Engineer: The target is the GIY-YIG domain of UvrABC system protein C from Desulfatibacillum aliphaticivorans. The site in question spans helices, a strand and nearby loops, and the binder is an antibody Fv.

Target sequence: NGPGVYLMKDESGEIIYVGKARSLKKRVSSYFLEKPNRDLKTGILVKKIASFDAILVTTEKEALILEANLIRKHKPRYNI

Starting design: VH: QVQLQESGPGLVKPSQTLSLTCSFSGFSSTLGIYGAGWIRQPSGKGLEWLAYILGDDVKFYNPSLKSRLTISKDTSKNQVSLKITSVTAADTAVYFCARLRPRIFDYWGQGTLVTVSS VL: DIQMTQSTSSLSASVGDRVTITCRASQRIYDYVAWYQQKPGKAVKLLIYYADTLRSGVPSRFSGSGSGTDYTLTISSLQQEDFATYFCQQGYEGPLTFGQGTKLEIK

Here is the predicted structure of the unmutated complex.
Amino acid sequence: NGPGVYLMKDESGEIIYVGKARSLKKRVSSYFLEKPNRDLKTGILVKKIASFDAILVTTEKEALILEANLIRKHKPRYNI
Amino acid sequence: QVQLQESGPGLVKPSQTLSLTCSFSGFSSTLGIYGAGWIRQPSGKGLEWLAYILGDDVKFYNPSLKSRLTISKDTSKNQVSLKITSVTAADTAVYFCARLRPRIFDYWGQGTLVTVSS
Amino acid sequence: DIQMTQSTSSLSASVGDRVTITCRASQRIYDYVAWYQQKPGKAVKLLIYYADTLRSGVPSRFSGSGSGTDYTLTISSLQQEDFATYFCQQGYEGPLTFGQGTKLEIK
Repeated sequence: NGPGVYLMKDESGEIIYVGKARSLKKRVSSYFLEKPNRDLKTGILVKKIASFDAILVTTEKEALILEANLIRKHKPRYNI
Repeated sequence: QVQLQESGPGLVKPSQTLSLTCSFSGFSSTLGIYGAGWIRQPSGKGLEWLAYILGDDVKFYNPSLKSRLTISKDTSKNQVSLKITSVTAADTAVYFCARLRPRIFDYWGQGTLVTVSS
Repeated sequence: DIQMTQSTSSLSASVGDRVTITCRASQRIYDYVAWYQQKPGKAVKLLIYYADTLRSGVPSRFSGSGSGTDYTLTISSLQQEDFATYFCQQGYEGPLTFGQGTKLEIK
């Protein structure tokens, strides 16, 4: 449990969102517990998630860089 | 490729503790990311959730059974366990484990029958 | 806790029939409904989530619909392998809860 990047995929296996966190376990688990966030972006995203992958890194800076690279590479639908 | 397999005692005597284990295969990191839970089904009845545990070890228990339930996981073994204390005939059921992704149970085991009888 | 009610416990139908199974939530659940298929001795299968999204690998004869508190699972042309028990489940609020099940039997 540490800093890293998580990838959300839809039913087809397409990467639809890339996020980073200081604690991957805490961040990913937050999507399981509560009422859906009424924020339009978050509510739509939760409805499409079929699976997660995670990539642990050593530092928060590495997580930021990896996140940016994966967003540029995959252009996930739900990232700005 | 994710597969879940329940393991249980088959037969348990009243007042004893029922211990169940769920083993995950197909990938090694699933319990560090996803949640997992236990659901049971008494003969001829519907599904009753018992407990689930999240990737960050936050635990949830069915309130009607909470005092008797303990859920735990061992991510190094890819296992989730459930204990039910002080069992009675009412605890006779097929017990399922299932993987929890946000808001749904996407993979289930085949279930294991546990009979509580003297 | 949100209660999920499947008012019909058993349905009889023939191969080829169109079958509809209903589920009602005790409060609005904003399409956070999943449908599962259960056969004796087999792992339970997720069919549909978020009310109408078909899981990969599930035959297209299965579909879901509904809104608010009332949701349905439809099998457009029943096949021999579809005789099973079907459960709905709400995913809006924890704890996640299930309907009582609807057993689909050969007429």

Analyst: Every structure and binding effect we discuss is computed, not measured. H: and L: mark the binder's heavy and light chains, and target residues have no prefix. Numbering runs sequentially along each chain. Each round is compared with the reference, the best design so far.

Engineer: How does L:Y49→N/L:Y92→E compare with the start?

Analyst: The start has no reliable pose, so contacts are unknown for these tyrosines, in the framework and CDR-L3 respectively. The variant falls short in predicted affinity. It cannot be placed either, leaving the loss unexplained.

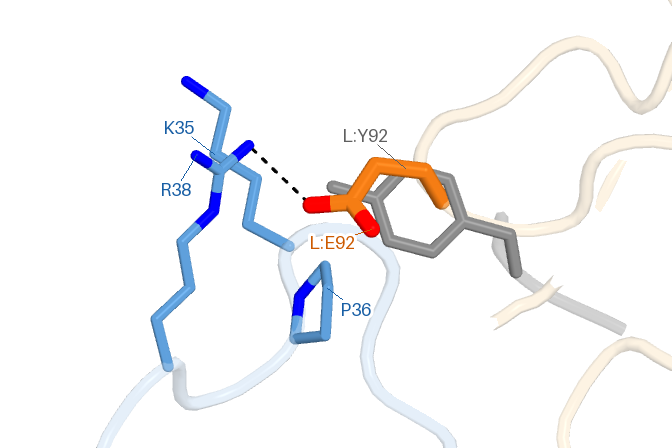
L:Y92→E, with the old side chain gray, the new one orange, and target residues K35, P36 and R38 blue. Only one of the repeated predictions is pictured each time, with dashes for its possible hydrogen bonds; some don't hold up in repeat predictions, and the text doesn't count them.

Engineer: Is H:R103→K/L:E93→T bad news for binding?

Analyst: These sit in CDR-H3 and CDR-L3, with unknown partners. Yes, the prediction is bad news. The pose remains uncertain and offers no reason.

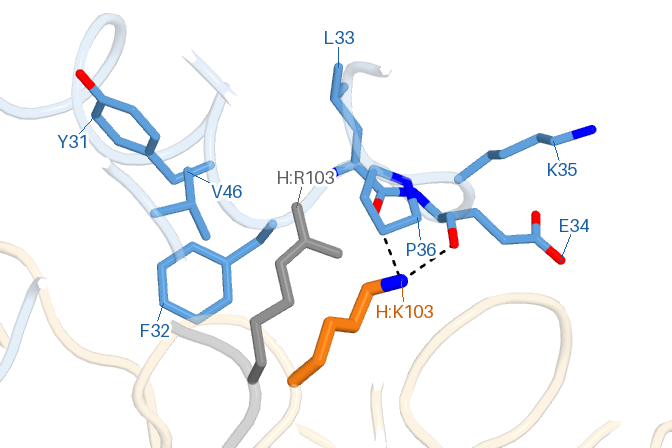
H:R103→K near target residues Y31, F32, L33 and E34.

Engineer: How does L:Y30→S/L:E93→T look?

Analyst: The same CDR-L3 swap joins one in CDR-L1, again without known prior contacts. Promising: predicted binding improves, and this becomes the reference. A credible pose appears, with hydrogen bonds from the L:S30 backbone to K47 and from L:T93 to E34. Removing a negative charge near E34 may help, though neither swap is isolated.

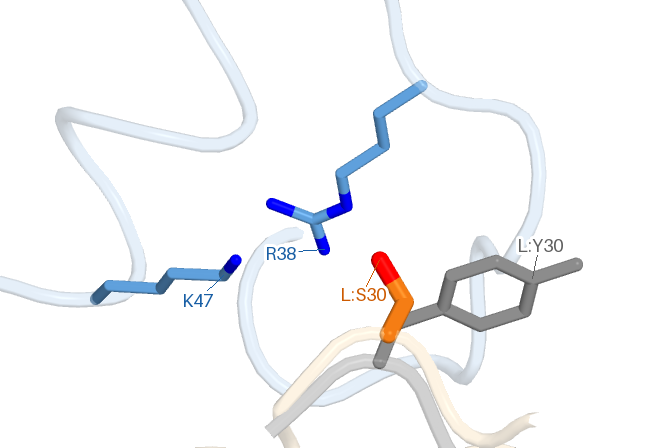
L:Y30→S near target residues R38 and K47.

Engineer: How does H:Y34→P/L:S30→D compare with the reference?

Analyst: H:Y34, in CDR-H1, rests against F32 and F52 and hydrogen-bonds to the F52 backbone, while L:S30 bonds to K47. Predicted affinity closely matches the reference, which stays. The pose shifts: proline has no lasting contact, L:D30 forms a salt bridge with K41, and CDR-H1 gains backbone hydrogen bonds as H:D56 leaves K26 and S29. Gains and losses plausibly cancel.

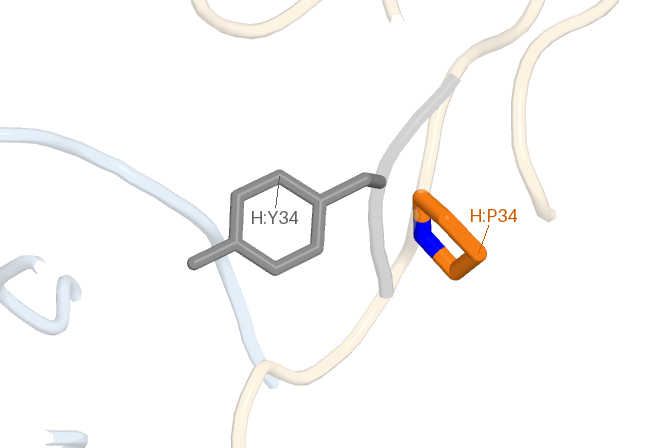
H:Y34→P, with the old binder overlaid on the new pose and no target residue close enough to draw.

Engineer: Is H:I33→V/H:G55→L/L:G94→N bad news?

Analyst: H:I33 lies against F52, H:G55 in CDR-H2 grazes K25 and S29, and the L:G94 backbone hydrogen-bonds to E34. Yes, modelled binding weakens. H:L55 reaches K25 and V28, but H:V33 loses F52, and L:N94 touches E34 without the bond. Those losses may outweigh the added packing.

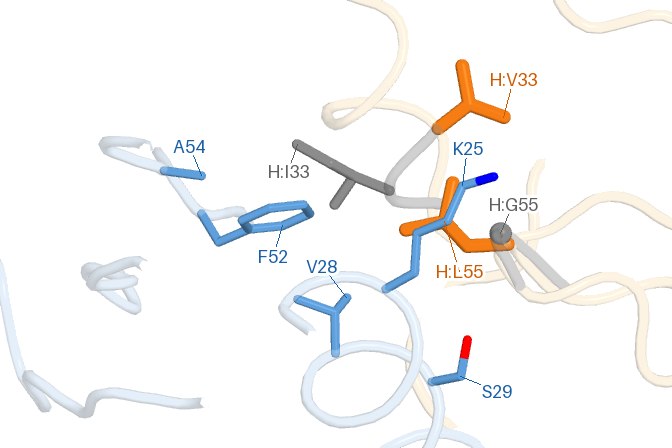
H:G55→L/H:I33→V near target residues K25, V28, S29 and F52.

Engineer: How does H:Y34→P/L:G91→S/L:G94→N look?

Analyst: H:Y34 holds F32 and F52, L:G94 bonds to E34, and L:G91 has no regular partner. Very poor; predicted binding deteriorates sharply. No dependable pose remains. Replacing two glycines might strain CDR-L3 just as the tyrosine's contacts go, but that is conjecture.

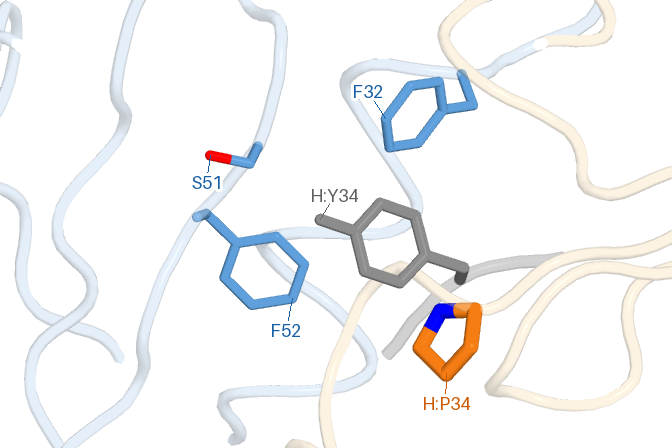
H:Y34→P near target residues F32, S51 and F52.

Engineer: How does H:Y34→P/H:G35→A/H:G55→L compare?

Analyst: Besides that tyrosine, this replaces glycines that only brush the target, H:G35 at F32 and H:G55 at K25 and S29. It far outperforms the reference in predicted affinity and replaces it. Proline makes no lasting contact, but H:A35 and H:L55 both press on F32. H:L55 also meets V28 and bonds to S29 through its backbone, while H:L31 gains V28 and A54. Better nonpolar packing around F32 and V28 is the likely reason, with credit going to the combination.

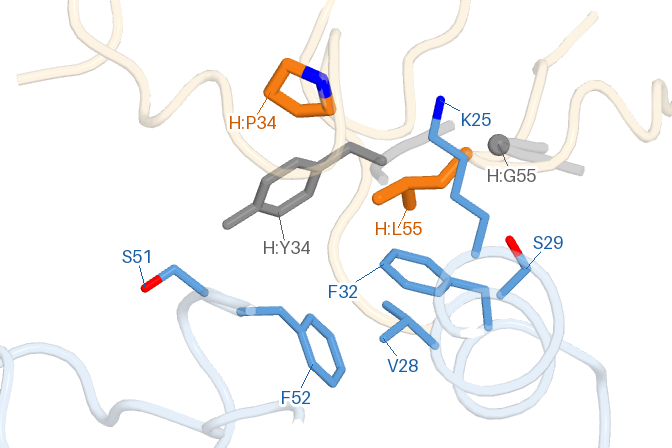
H:G55→L/H:Y34→P near target residues V28, S29, F32 and F52.

Engineer: Is H:F60→Y/H:R103→K bad news?

Analyst: H:F60, in CDR-H2, sits against L33, and H:R103 forms a salt bridge with E34. Yes, computed binding drops. The tyrosine only skims L33, while lysine touches L33 and bonds to the E34 backbone without the salt bridge. Both rounds containing this lysine lose, which suggests arginine fits better, although each includes another swap.

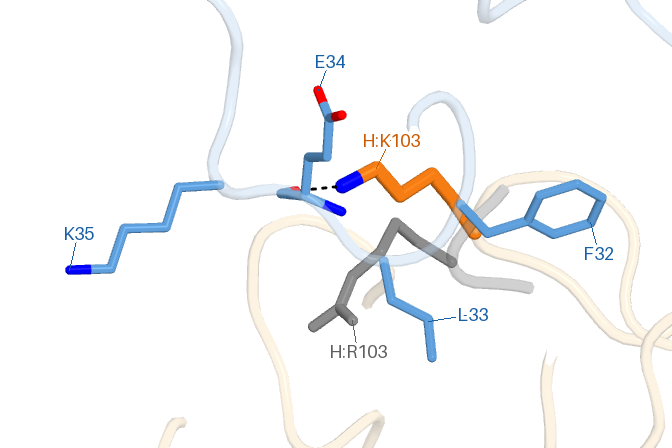
H:R103→K near target residues F32, L33, E34 and K35.

Engineer: How does H:P34→V/L:G94→L look?

Analyst: The proline has no stable partner, and the glycine has its backbone bond to E34. Poor; predicted binding deteriorates. Valine reaches F32, but leucine leans on E34 without that bond. Trading a hydrogen bond for a greasy group beside a carboxylate may be the cost.

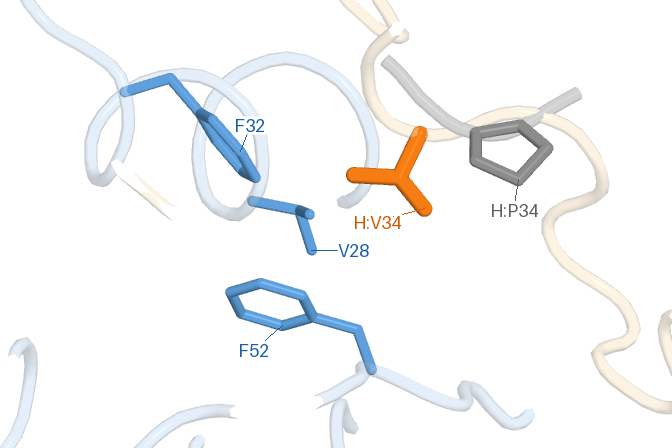
H:P34→V near target residues V28, F32 and F52.

Engineer: How does H:P34→V/L:T53→N compare?

Analyst: Neither the proline nor L:T53, in CDR-L2, consistently touches the target. The variant is predicted to outperform the reference, and both swaps carry forward. H:V34 again meets F32, and L:N53 hydrogen-bonds to K48. Since the previous round shares the valine, the light-chain swaps make the difference, probably by adding a polar contact and preserving the bond to E34.

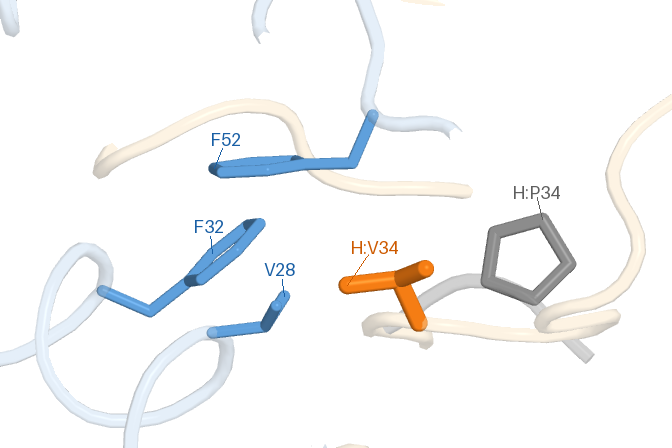
H:P34→V beside target residues V28, F32 and F52.

Engineer: Is H:S29→I/H:V34→D/H:P102→Y bad news?

Analyst: H:S29 hydrogen-bonds to the F52 backbone, H:V34 touches F32, and H:P102 in CDR-H3 nestles among Y31, F32, V46 and I49. Yes, very bad news for predicted binding. The binder can no longer be placed reliably. A charge beside F32 or a large ring in the proline's niche could each be responsible.

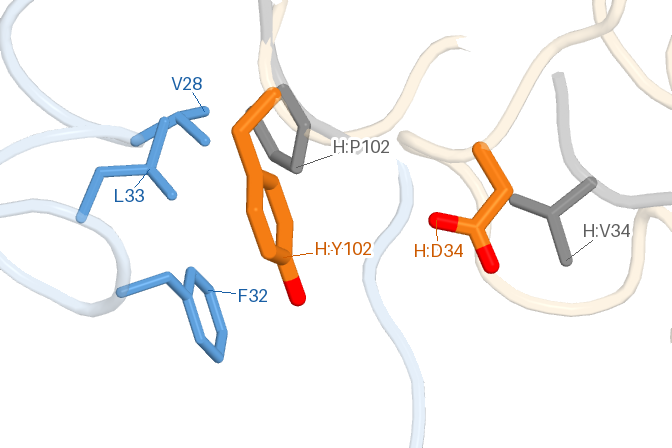
H:P102→Y/H:V34→D near target residues V28, F32 and L33, with the old binder overlaid on the new pose.

Engineer: How does H:V58→S/L:T93→S look?

Analyst: H:V58, in CDR-H2, has no persistent contact, and L:T93 hydrogen-bonds to E34. Promising: modelled binding improves, giving a new reference. H:S58 stays clear and L:S93 merely grazes E34, so their own contacts don't explain it. The benefit may be indirect, as H:T30 gains hydrogen bonds to D53 and H:R103 bonds to the F32 backbone.

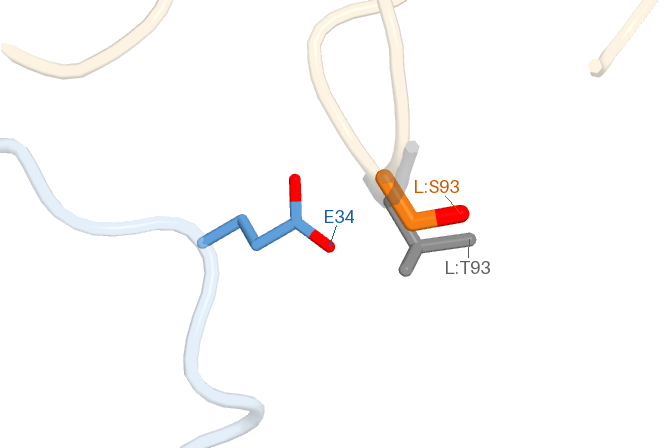
L:T93→S near target residue E34.

Engineer: How does H:T30→S/L:G94→N compare?

Analyst: H:T30 hydrogen-bonds to D53 and the A54 backbone, and L:G94 to E34. Predicted affinity matches the reference closely, so neither swap is kept. Serine preserves threonine's bonds, presumably because it has a hydroxyl too, and this time L:N94 retains the backbone bond while resting against E34.

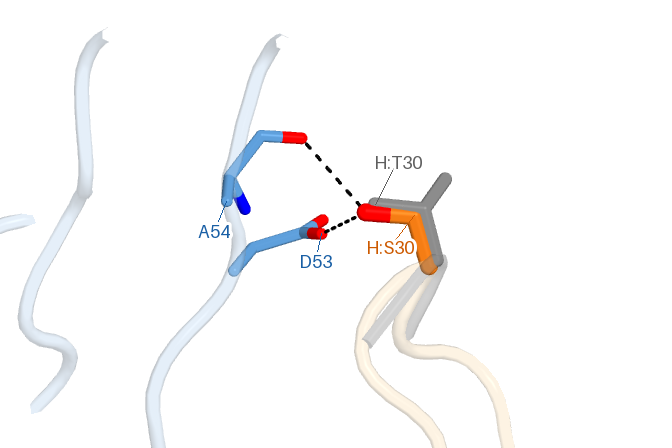
H:T30→S near target residues D53 and A54.

Engineer: Is H:T30→S/L:N53→S bad news?

Analyst: H:T30 has those same bonds, and L:N53 bonds to K48. No, the prediction is neither good nor bad, and the reference stands. H:S30 again keeps its partners, while L:S53 loses K48. New bonds from H:R101 to the I49 backbone and from L:Y50 to K47 may compensate.

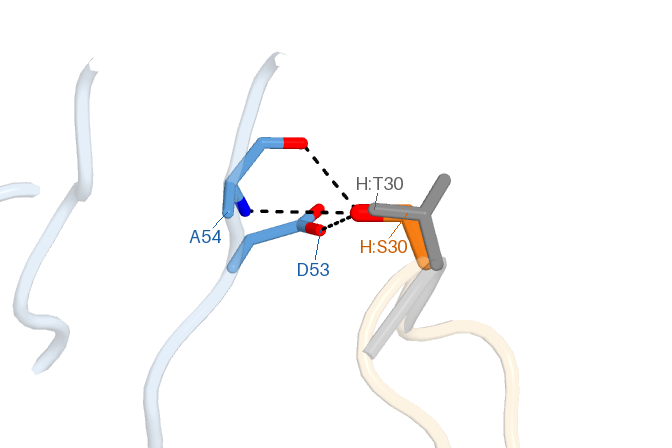
H:T30→S beside target residues D53 and A54.

Engineer: How does H:L54→Q/H:P102→L look?

Analyst: H:L54, in CDR-H2, lies against S29 and F32, and H:P102 fills its nonpolar niche. Very poor; computed binding falls steeply, with no trustworthy pose. Glutamine brings polarity beside F32, and leucine lacks proline's compact, rigid ring, so either could disrupt this patch.

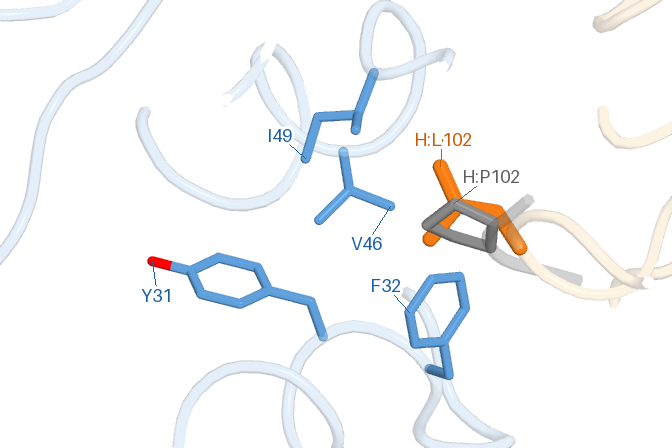
H:P102→L near target residues Y31, F32, V46 and I49.

Engineer: How does L:S93→T/L:G94→N compare?

Analyst: L:S93 brushes E34, and L:G94 bonds to it. Expected affinity is about level, so the reference stays. Threonine also just brushes E34, and asparagine adds packing while keeping the backbone bond. That largely preserved arrangement probably explains the tie.

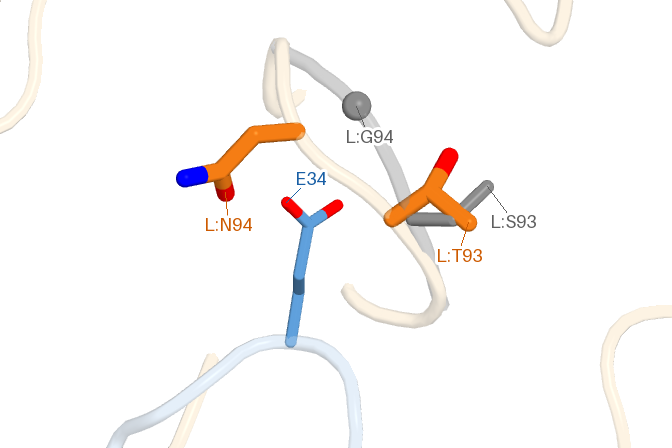
L:G94→N/L:S93→T near target residue E34.

Engineer: Is H:S29→Y/H:D106→V bad news?

Analyst: H:S29 bonds to the F52 backbone, and H:D106 in CDR-H3 lightly touches A50. Yes, predicted binding suffers. Tyrosine only skims F52 and D53, and valine has no lasting contact. H:L100 also loses F32 and H:P102 loses I49, so disturbed CDR-H3 packing may be the cause.

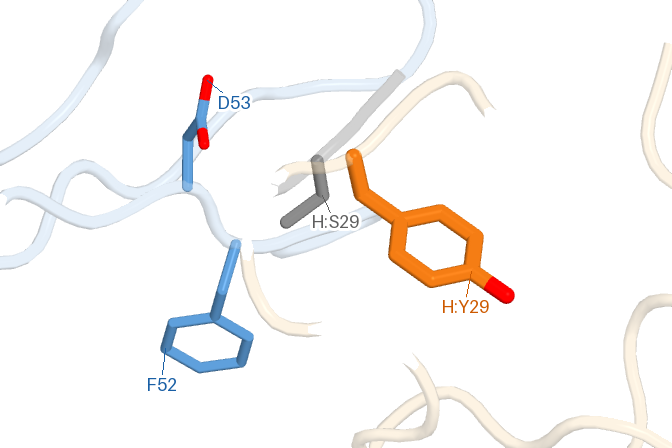
H:S29→Y near target residues F52 and D53.

Engineer: How does H:S29→K/L:R55→H look?

Analyst: H:S29 has its bond to F52, and L:R55 in CDR-L2 forms a salt bridge with E11. Unremarkable, with predicted binding about unchanged and neither swap kept. Lysine finds no stable partner and H:T30 loses its hydrogen bonds. However, L:H55 and L:S56 hydrogen-bond to E11, and H:S28 picks up D53, so neighbours appear to make up the difference.

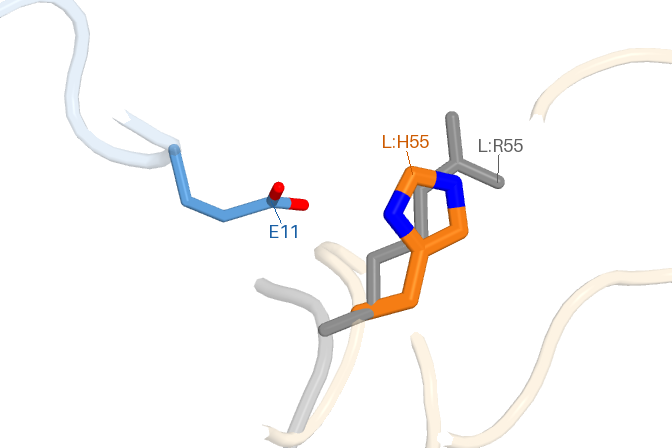
L:R55→H near target residue E11.

Engineer: Which design comes out best overall?

Analyst: The reference set by H:V58→S/L:T93→S, which has a confident modelled interface and is predicted to bind far better than the start. Altogether it carries H:Y34→V/H:G35→A/H:G55→L/H:V58→S/L:Y30→S/L:T53→N/L:E93→S.

Final design: VH: QVQLQESGPGLVKPSQTLSLTCSFSGFSSTLGIVAAGWIRQPSGKGLEWLAYILLDDSKFYNPSLKSRLTISKDTSKNQVSLKITSVTAADTAVYFCARLRPRIFDYWGQGTLVTVSS VL: DIQMTQSTSSLSASVGDRVTITCRASQRISDYVAWYQQKPGKAVKLLIYYADNLRSGVPSRFSGSGSGTDYTLTISSLQQEDFATYFCQQGYSGPLTFGQGTKLEIK

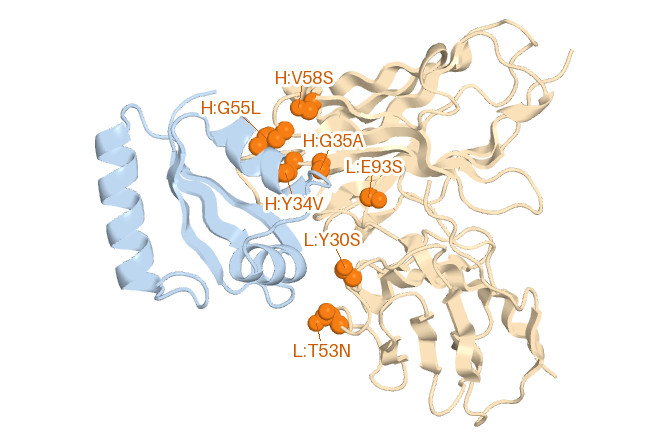
The whole final complex, with the target pale blue, the binder pale orange and side chains that differ from the start as orange spheres.

Engineer: What does this target want from a binder?

Analyst: The predictions favor nonpolar side chains around F32: small ones at H:V34 and H:A35, leucines at H:L54 and H:L100, and compact H:P102, which also meets Y31, V46 and I49. H:L55 extends the packing to K25 and V28, H:L31 to the strand from F52 to A54, and H:F60 to L33.

Around that core, they favor polar partners: a hydroxyl at H:T30 for the strand at D53 and A54, H:D56 for S29, arginine at H:R103 beside L33 and E34, and an intact backbone bond from L:G94 to E34. Small, uncharged residues suit L:S30 and L:S93. H:R101 and L:R55 pair with E11, and L:N53 with K48, though those two light-chain contacts appear replaceable.

The predictions argue against charged or polar replacements in the packing around F32, bulk at H:P102, lysine at H:R103 and leucine at L:G94. Each warning is an inference, because every one of those swaps comes with others.